Researcher: The target is an Arm DNA-binding domain-containing protein from Flavobacteriales, possibly just one domain of it, and the binder is a nanobody.

Target sequence: MEIHKLNLLFIISRSRTNKQGLAPINCRLTYKEQRKQFATGLFIKPIHWQNSEQRAHPPNEENNFINTQVSLIQKALFTFYSSKIRNKI

Starting nanobody: QVQLVETGGGLVQPGGSLKLSCAASGSIFSNSIVGWYRQAPGKQRELVATMFLAGGTFSEDSVKGRFTISRDNAKNTVYLQMNSLKPEDTAVYYCNALTASGGGEDYWGQGTQVTVSS

Here is the predicted structure of the unmutated complex.
Amino acid sequence: MEIHKLNLLFIISRSRTNKQGLAPINCRLTYKEQRKQFATGLFIKPIHWQNSEQRAHPPNEENNFINTQVSLIQKALFTFYSSKIRNKI
Amino acid sequence: QVQLVETGGGLVQPGGSLKLSCAASGSIFSNSIVGWYRQAPGKQRELVATMFLAGGTFSEDSVKGRFTISRDNAKNTVYLQMNSLKPEDTAVYYCNALTASGGGEDYWGQGTQVTVSS
């Protein structure tokens, strides 16, 4: 019986920066050796993204919102892939 | 207590379409990550599609291009449009909401049966 680990990586698409100077944030999900990528719906100025820390900087209203949403996405996906949650109800 | 209720399931032929609805008894979807799961007989429940607060979506590869999740916060309703249905889509489909507030409360519906068969 193998333990399956969910891995998430948030990636900005600098080449798709819009006219307001914002790039979309995508999420790469790896689970059971399968890799998937999806759009989060979040946008950030590329200079604000700290890839090594996986968060937005400096602290400001926009970046704080982004960091909160990143955390909620992580929580939701870890919850969805947890065996304990799959048997709720 | 908020309750989620799924409707729209049924028997459909391969290639057909169904639209599932999930109604909430209270106003929870505007501050929730919402999702659809399914469980076939003898199998574990699997994530089908989810929609995040910022509007991004995630779908399992087996349903991409065929299923679309959407929500109408004013009607407290979440939808799953299912097109090009296949027999392997046969399962009980569950609606889920994970609220952003209150420590991340998790709400589930009772499920609606979808059967795709000739």

What is the site like?

Modeller: It spans a helix face bearing Leu72, Lys75, Ala76 and Phe80, and a neighbouring strand and loop running from Lys36 to Leu42. Every structure and outcome here is computed, with no measured affinity behind it. Numbering is sequential along each chain, not by an antibody scheme. Replacements are always in the nanobody, and the parent sequence means the best design so far.

Researcher: Phe52 in CDR2 rests against the target's Phe38 and Ile73. True or false: Phe52→Tyr is predicted to favor binding.

Modeller: False; it is predicted to disfavor binding, and the mutant has no reliable placement. The added hydroxyl may be hard to bury between two nonpolar side chains.

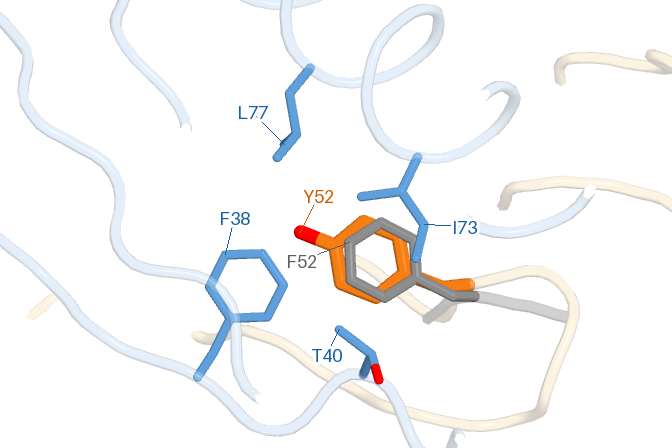
Phe52→Tyr laid onto the parent's pose near Phe38 and Ile73, with the old side chain gray, the new one orange and target residues blue. Only one of the repeated predictions is pictured each time, with dashes for its possible hydrogen bonds; a bond that most other predictions lack is treated as absent in the text.

Researcher: Leu53 in CDR2 lies against the target's Gln69, while framework Asn96 has no lasting contact. Is Leu53→Glu + Asn96→Gly an upgrade?

Modeller: No, more of a predicted sidegrade, so the parent sequence stays. Glu53 keeps the packing and hydrogen-bonds to Gln69, Gly96 still makes no lasting contact, and the binder's Trp108 meets the target's Ile85. Those additions bring no net gain.

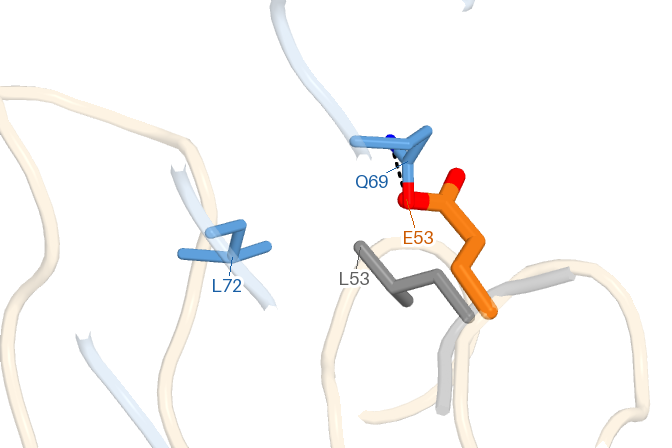
Leu53→Glu beside the target's Gln69 and Leu72.

Researcher: I only have budget for mutants that improve binding. Does Phe52→Leu + Phe58→Tyr qualify? Phe52 meets the target's Phe38 and Ile73, and Phe58, also in CDR2, covers Leu29, Lys36 and Phe38.

Modeller: It doesn't; predicted binding goes down, and the pose becomes uncertain. Losing a ring at 52 or adding a hydroxyl at 58 could each disturb the packing around Phe38.

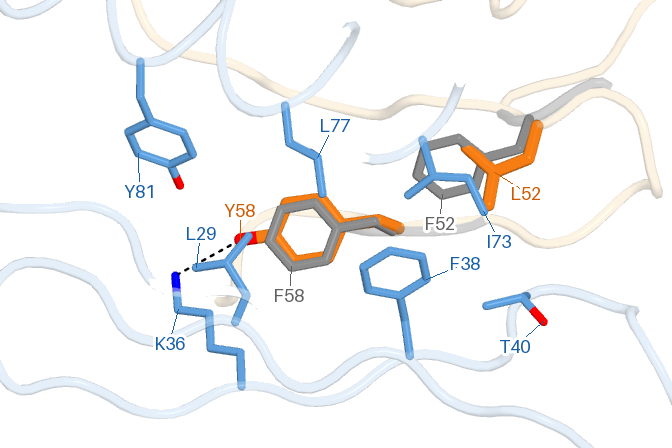
Phe52→Leu and Phe58→Tyr around the target's Leu29, Lys36, Phe38 and Ile73.

Researcher: Gly104 in CDR3 only grazes the target's Lys75. Pairing it with the Phe38 and Ile73 contact at 52, is Phe52→Tyr + Gly104→Arg a gain or a loss?

Modeller: Seemingly a large loss in predicted binding, with no dependable pose. Tyr52 already hurts alone. The steeper fall suggests arginine adds harm, perhaps by bringing positive charge near Lys75.

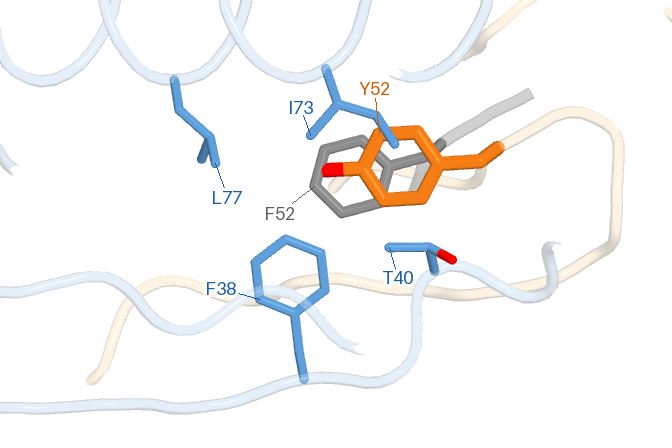
Phe52→Tyr near the target's Phe38, Thr40, Ile73 and Leu77.

Researcher: Phe58 covers the target's Leu29, Lys36 and Phe38, and Leu98 in CDR3 touches Ala76. True or false: Phe58→Met + Leu98→Met would favor binding.

Modeller: True, as predicted, and this becomes the parent sequence. Met58 keeps Leu29 and Phe38, while Met98 spreads over Leu72, Lys75 and Ala76. A long, flexible chain plausibly follows the helix better, though this pair alone cannot divide the credit.

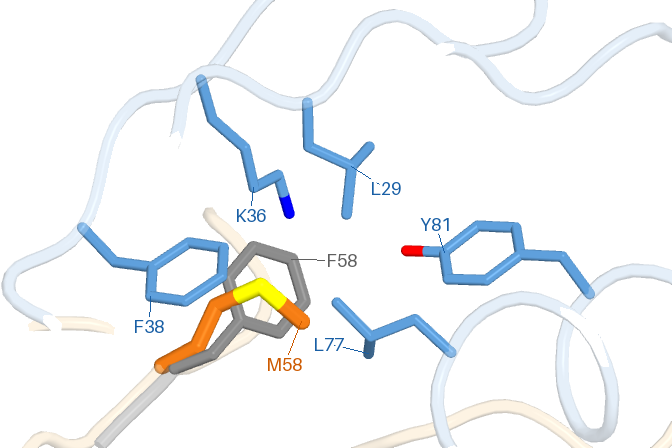
Phe58→Met among the target's Leu29, Lys36 and Phe38.

Researcher: Gly55 in CDR2 brushes the target's Thr40, and Ala100 in CDR3 brushes Leu72. Is Gly55→Tyr + Ala100→Ile an upgrade?

Modeller: No, a severe predicted downgrade, without a trustworthy pose. The CDR2 turn may need glycine's backbone freedom, or isoleucine may crowd the helix.

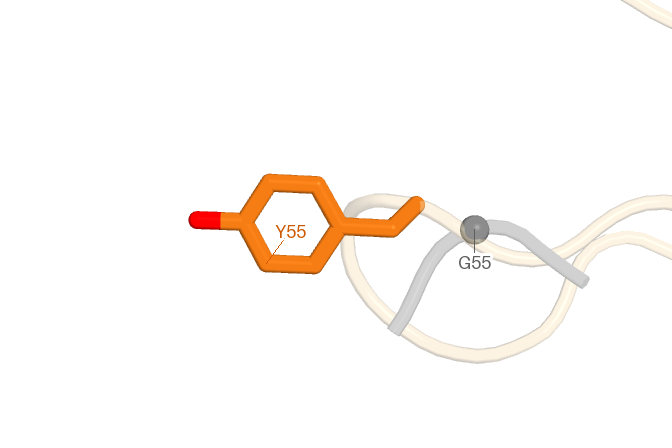
Gly55→Tyr laid onto the parent's pose, with no target residue near enough to draw.

Researcher: Met58 sits on the target's Leu29 and Phe38, and Ala100 skims Leu72. Does Met58→Tyr + Ala100→Val earn a place in the budget?

Modeller: It doesn't; predicted binding drops sharply and no pose is convincing. Tyrosine at 58 and a branched chain at 100 have each appeared in a losing pair already, so either could be responsible.

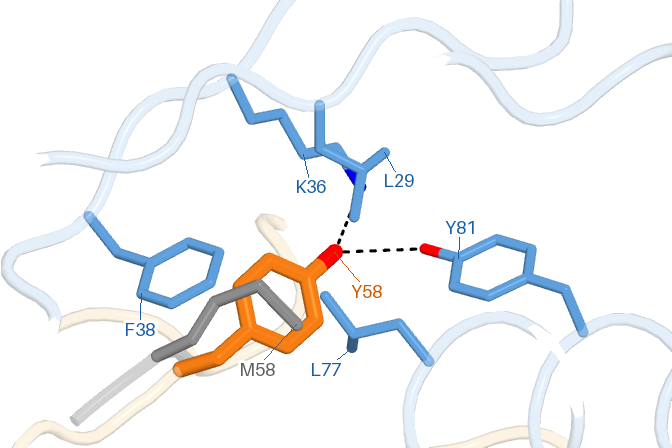
Met58→Tyr near the target's Leu29, Lys36 and Phe38.

Researcher: Ala54 in CDR2 nestles against the target's Gly41 and Leu42. Is Ala54→Val a gain or a loss?

Modeller: Seemingly a loss, by prediction. Val54 keeps both contacts and adds the target's Phe65, but the binder's Met98 loses Leu72. The extra bulk may nudge the nanobody out of its best seating.

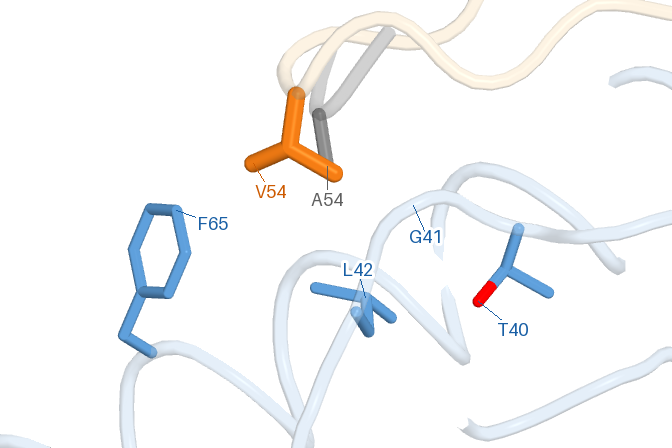
Ala54→Val beside the target's Gly41, Leu42 and Phe65.

Researcher: Met98 spans the target's Leu72, Lys75 and Ala76. True or false: Met98→Val would favor binding.

Modeller: False; the prediction is weaker binding. Val98 touches only Ala76. It is still hydrophobic, but probably too short to reach the neighbouring helix turn.

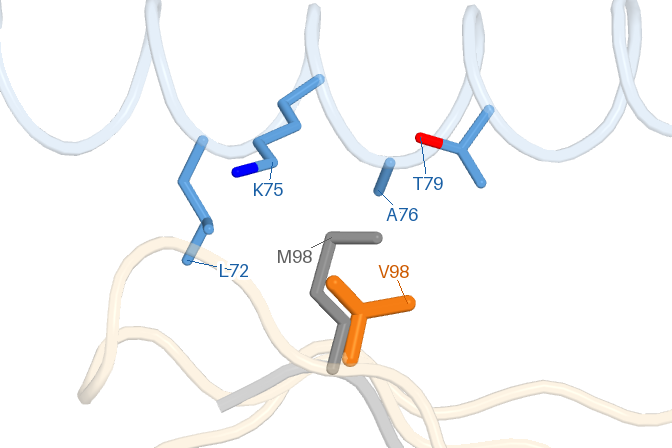
Met98→Val facing the target's Leu72, Lys75, Ala76 and Thr79.

Researcher: Gly104 makes only glancing contact with the target's Leu72 and Lys75. Is Gly104→Tyr an upgrade?

Modeller: Yes, a predicted upgrade, and it joins the parent sequence. Tyr104 lies against both residues, although the binder's Gly103 gives up a backbone hydrogen bond to Lys75. Covering leucine and the carbon stem of lysine with a ring seems worth that price.

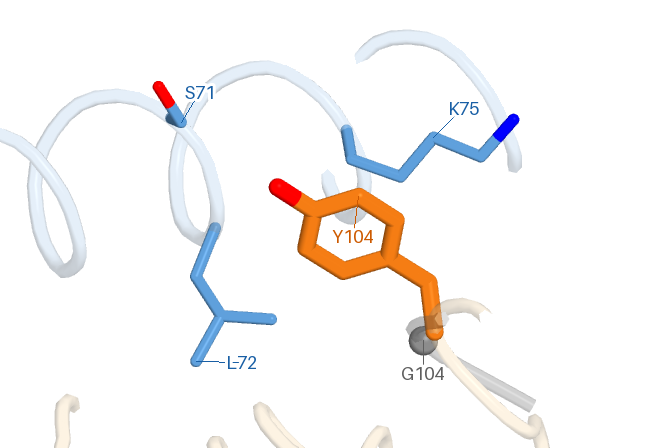
Gly104→Tyr beside the target's Ser71, Leu72 and Lys75.

Researcher: Asp106 in CDR3 hardly reaches the target's Thr79. Does Asp106→Ser qualify for the budget?

Modeller: It doesn't; computed binding goes down. Ser106 has no persistent contact. The binder's Ala100 settles on Leu72, but its Met98 loses Leu72 and Lys75, and its Ile33 loses Ile73. Aspartate may support the loop's shape, or its charge may suit this lysine-rich target.

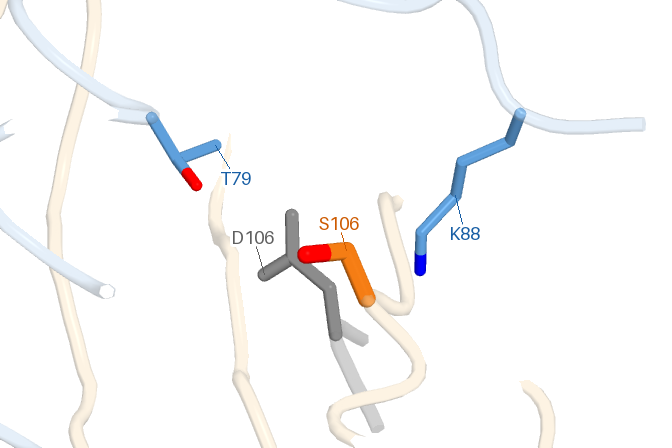
Asp106→Ser near the target's Thr79 and Lys88.

Researcher: Met98 now reaches the target's Leu72, Lys75, Ala76 and Thr79. Is the reversion Met98→Leu a gain or a loss?

Modeller: Seemingly a heavy predicted loss. Leu98 holds only Ala76, and new contacts from the binder's Leu53 and Ala100 to Leu72 don't compensate. As with valine, reach appears to matter, which suggests Met98 contributed to the earlier double replacement's gain.

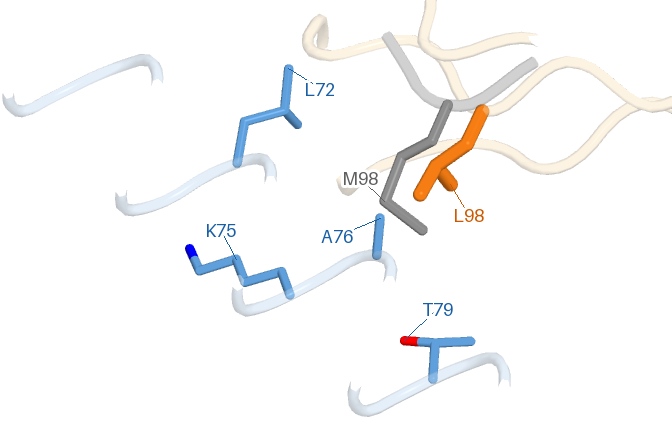
Met98→Leu facing the target's Leu72, Lys75, Ala76 and Thr79.

Researcher: Phe52 leans on the target's Phe38 and Ile73, and Tyr104 on Leu72 and Lys75. True or false: Phe52→Asn + Tyr104→Lys would favor binding.

Modeller: False; it is predicted to disfavor binding strongly, and the placement is unreliable. Two rings go at once, putting an amide at a greasy spot and a positive charge near Lys75. Either could do the damage.

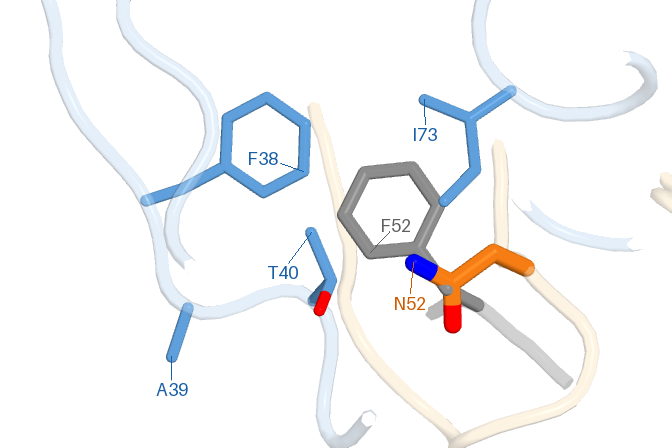
Phe52→Asn near the target's Phe38, Thr40 and Ile73.

Researcher: In this parent sequence, Met58 contacts the target's Leu29, Lys36 and Phe38. Is Met58→Trp an upgrade?

Modeller: No, a steep predicted downgrade, with no credible pose. The rigid double ring is probably too large for the space beside Phe38.

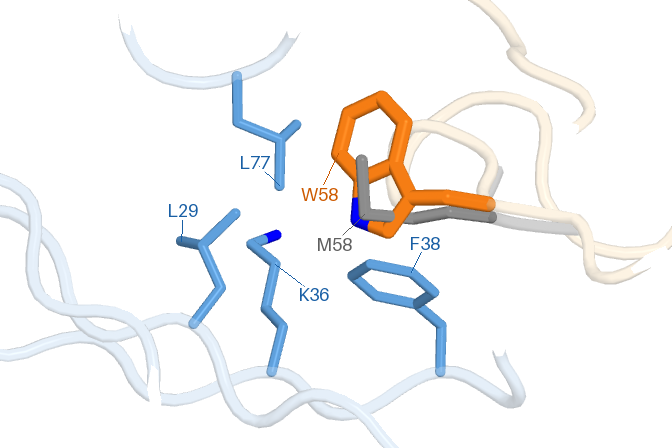
Met58→Trp among the target's Leu29, Lys36, Phe38 and Leu77.

Researcher: At the same spot, against Leu29, Lys36 and Phe38, does Met58→Leu make the budget?

Modeller: It qualifies; predicted binding goes up, and Leu58 enters the parent sequence. It touches Lys36 and Phe38 but drops Leu29, so added contact is not the explanation. A compact, less flexible chain may simply fit at lower cost.

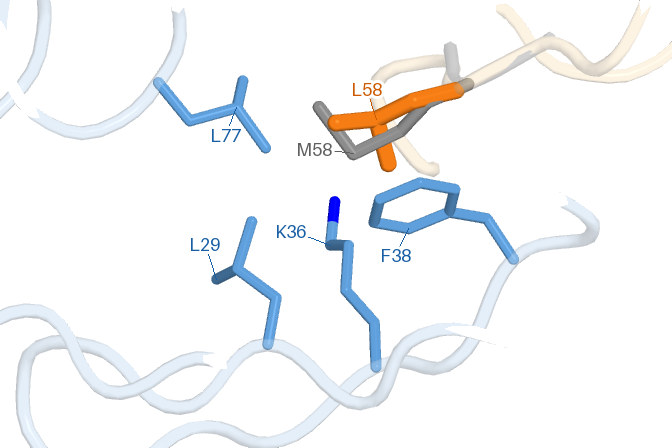
Met58→Leu among the target's Leu29, Lys36, Phe38 and Leu77.

Researcher: Leu58 meets the target's Lys36 and Phe38, and Met98 runs from Leu72 to Thr79. Is Leu58→Ile + Met98→Leu a gain or a loss?

Modeller: Seemingly a major loss in the prediction, and the pose is unresolved. Leu98 is already very costly alone, so this says little about isoleucine at 58.

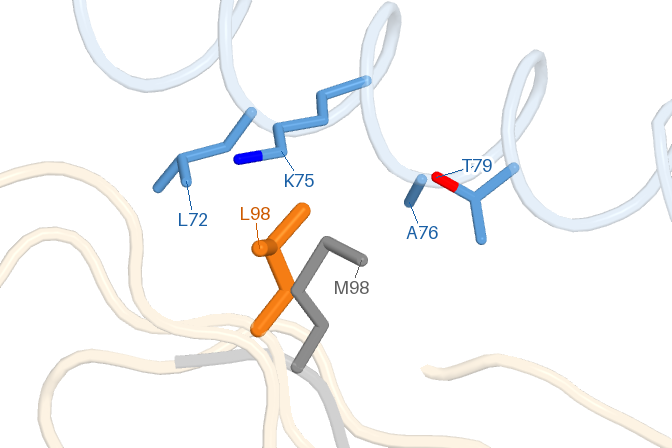
Met98→Leu beside the target's Leu72, Lys75, Ala76 and Thr79.

Researcher: Thr99 in CDR3 scarcely touches the target's Leu72. True or false: Thr99→Leu would favor binding.

Modeller: False; predicted binding is far weaker. Leu99 finds no stable partner, while the binder's Ile33 loses Ile73 and its Met98 loses Lys75. The effect looks indirect, perhaps because threonine helps hold CDR3 in shape.

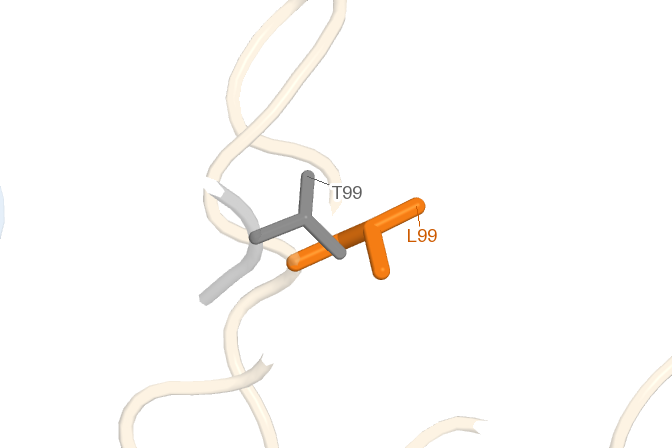
Thr99→Leu, with no target residue close enough to show.

Researcher: Leu53 rests on the target's Gln69, and Ala100 just skims Leu72. Is Leu53→Thr + Ala100→Ser an upgrade?

Modeller: Yes, a predicted upgrade, and both pass into the parent sequence. Thr53 packs against Gln69 and hydrogen-bonds to it, Ser100 sits on Leu72, and framework Gln44 bonds to the backbone of the target's Lys84. Small polar groups may suit this edge. However, Glu53 also bonded to Gln69 in a mutant that gained nothing, and neither replacement is isolated here.

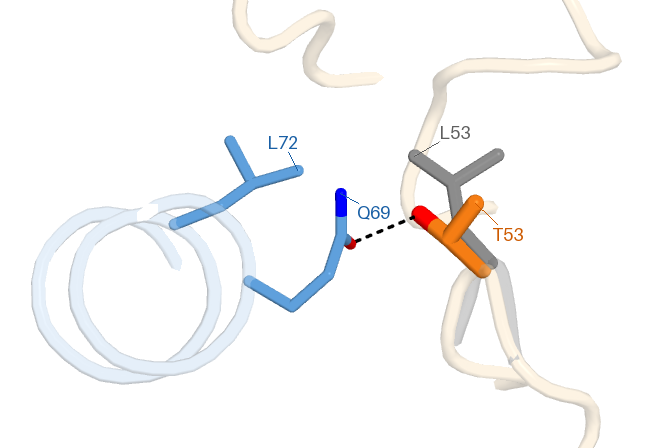
Leu53→Thr beside the target's Gln69 and Leu72.

Researcher: Tyr104 covers the target's Leu72 and Lys75. Does Tyr104→Asn deserve the budget?

Modeller: It doesn't; predicted binding falls. Asn104 keeps Lys75 but loses Leu72, which suggests that the ring's broad surface is what helps.

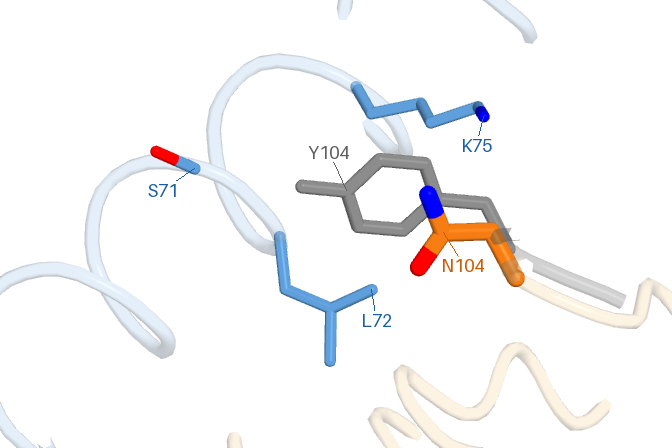
Tyr104→Asn near the target's Ser71, Leu72 and Lys75.

Researcher: Which design comes out best overall?

Modeller: The one carrying Leu53→Thr + Phe58→Leu + Leu98→Met + Ala100→Ser + Gly104→Tyr. Its predicted binding is far better than the starting nanobody's, and its interface is modelled with confidence.

Final sequence: QVQLVETGGGLVQPGGSLKLSCAASGSIFSNSIVGWYRQAPGKQRELVATMFTAGGTLSEDSVKGRFTISRDNAKNTVYLQMNSLKPEDTAVYYCNAMTSSGGYEDYWGQGTQVTVSS

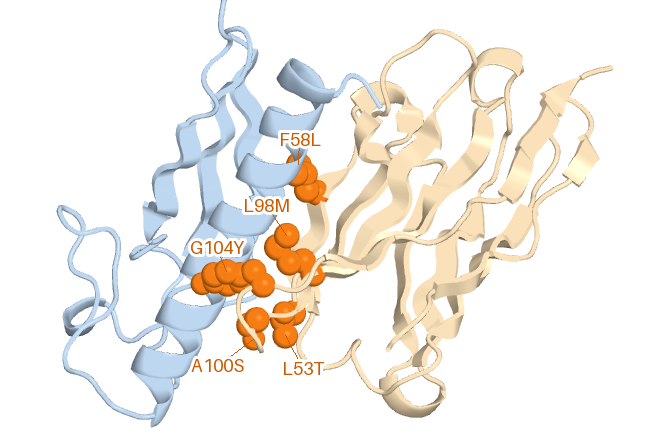
The whole final complex, with the target pale blue, the binder pale orange and side chains that differ from the start as orange spheres.

Researcher: So what does this target want from a binder?

Modeller: The predictions favor closely fitted nonpolar packing in two areas. Around the target's Phe38, they favor phenylalanine at binder position 52 and leucine at 58, with a small Ala54 against Gly41 and Leu42. On the helix, they favor methionine's reach at 98 and a tyrosine ring at 104, both covering Leu72 and Lys75. Thr53 by Gln69 and Ser100 by Leu72 are favored as a pair.

Other contacts persist without being tested. The binder's Ile33 lies on Leu72, its Tyr37 and Leu47 lie on Phe80, and its Gly56 makes a backbone hydrogen bond with Thr40.

The predictions argue against tyrosine at 52, tryptophan at 58, valine at 54, shorter branched chains at 98 and asparagine at 104. Positive charge at 104 and bulk at 55 or 100 are suspect, though seen only in pairs. They also favor keeping Thr99 and Asp106, which hardly touch the target but whose replacement loosens modelled contacts elsewhere.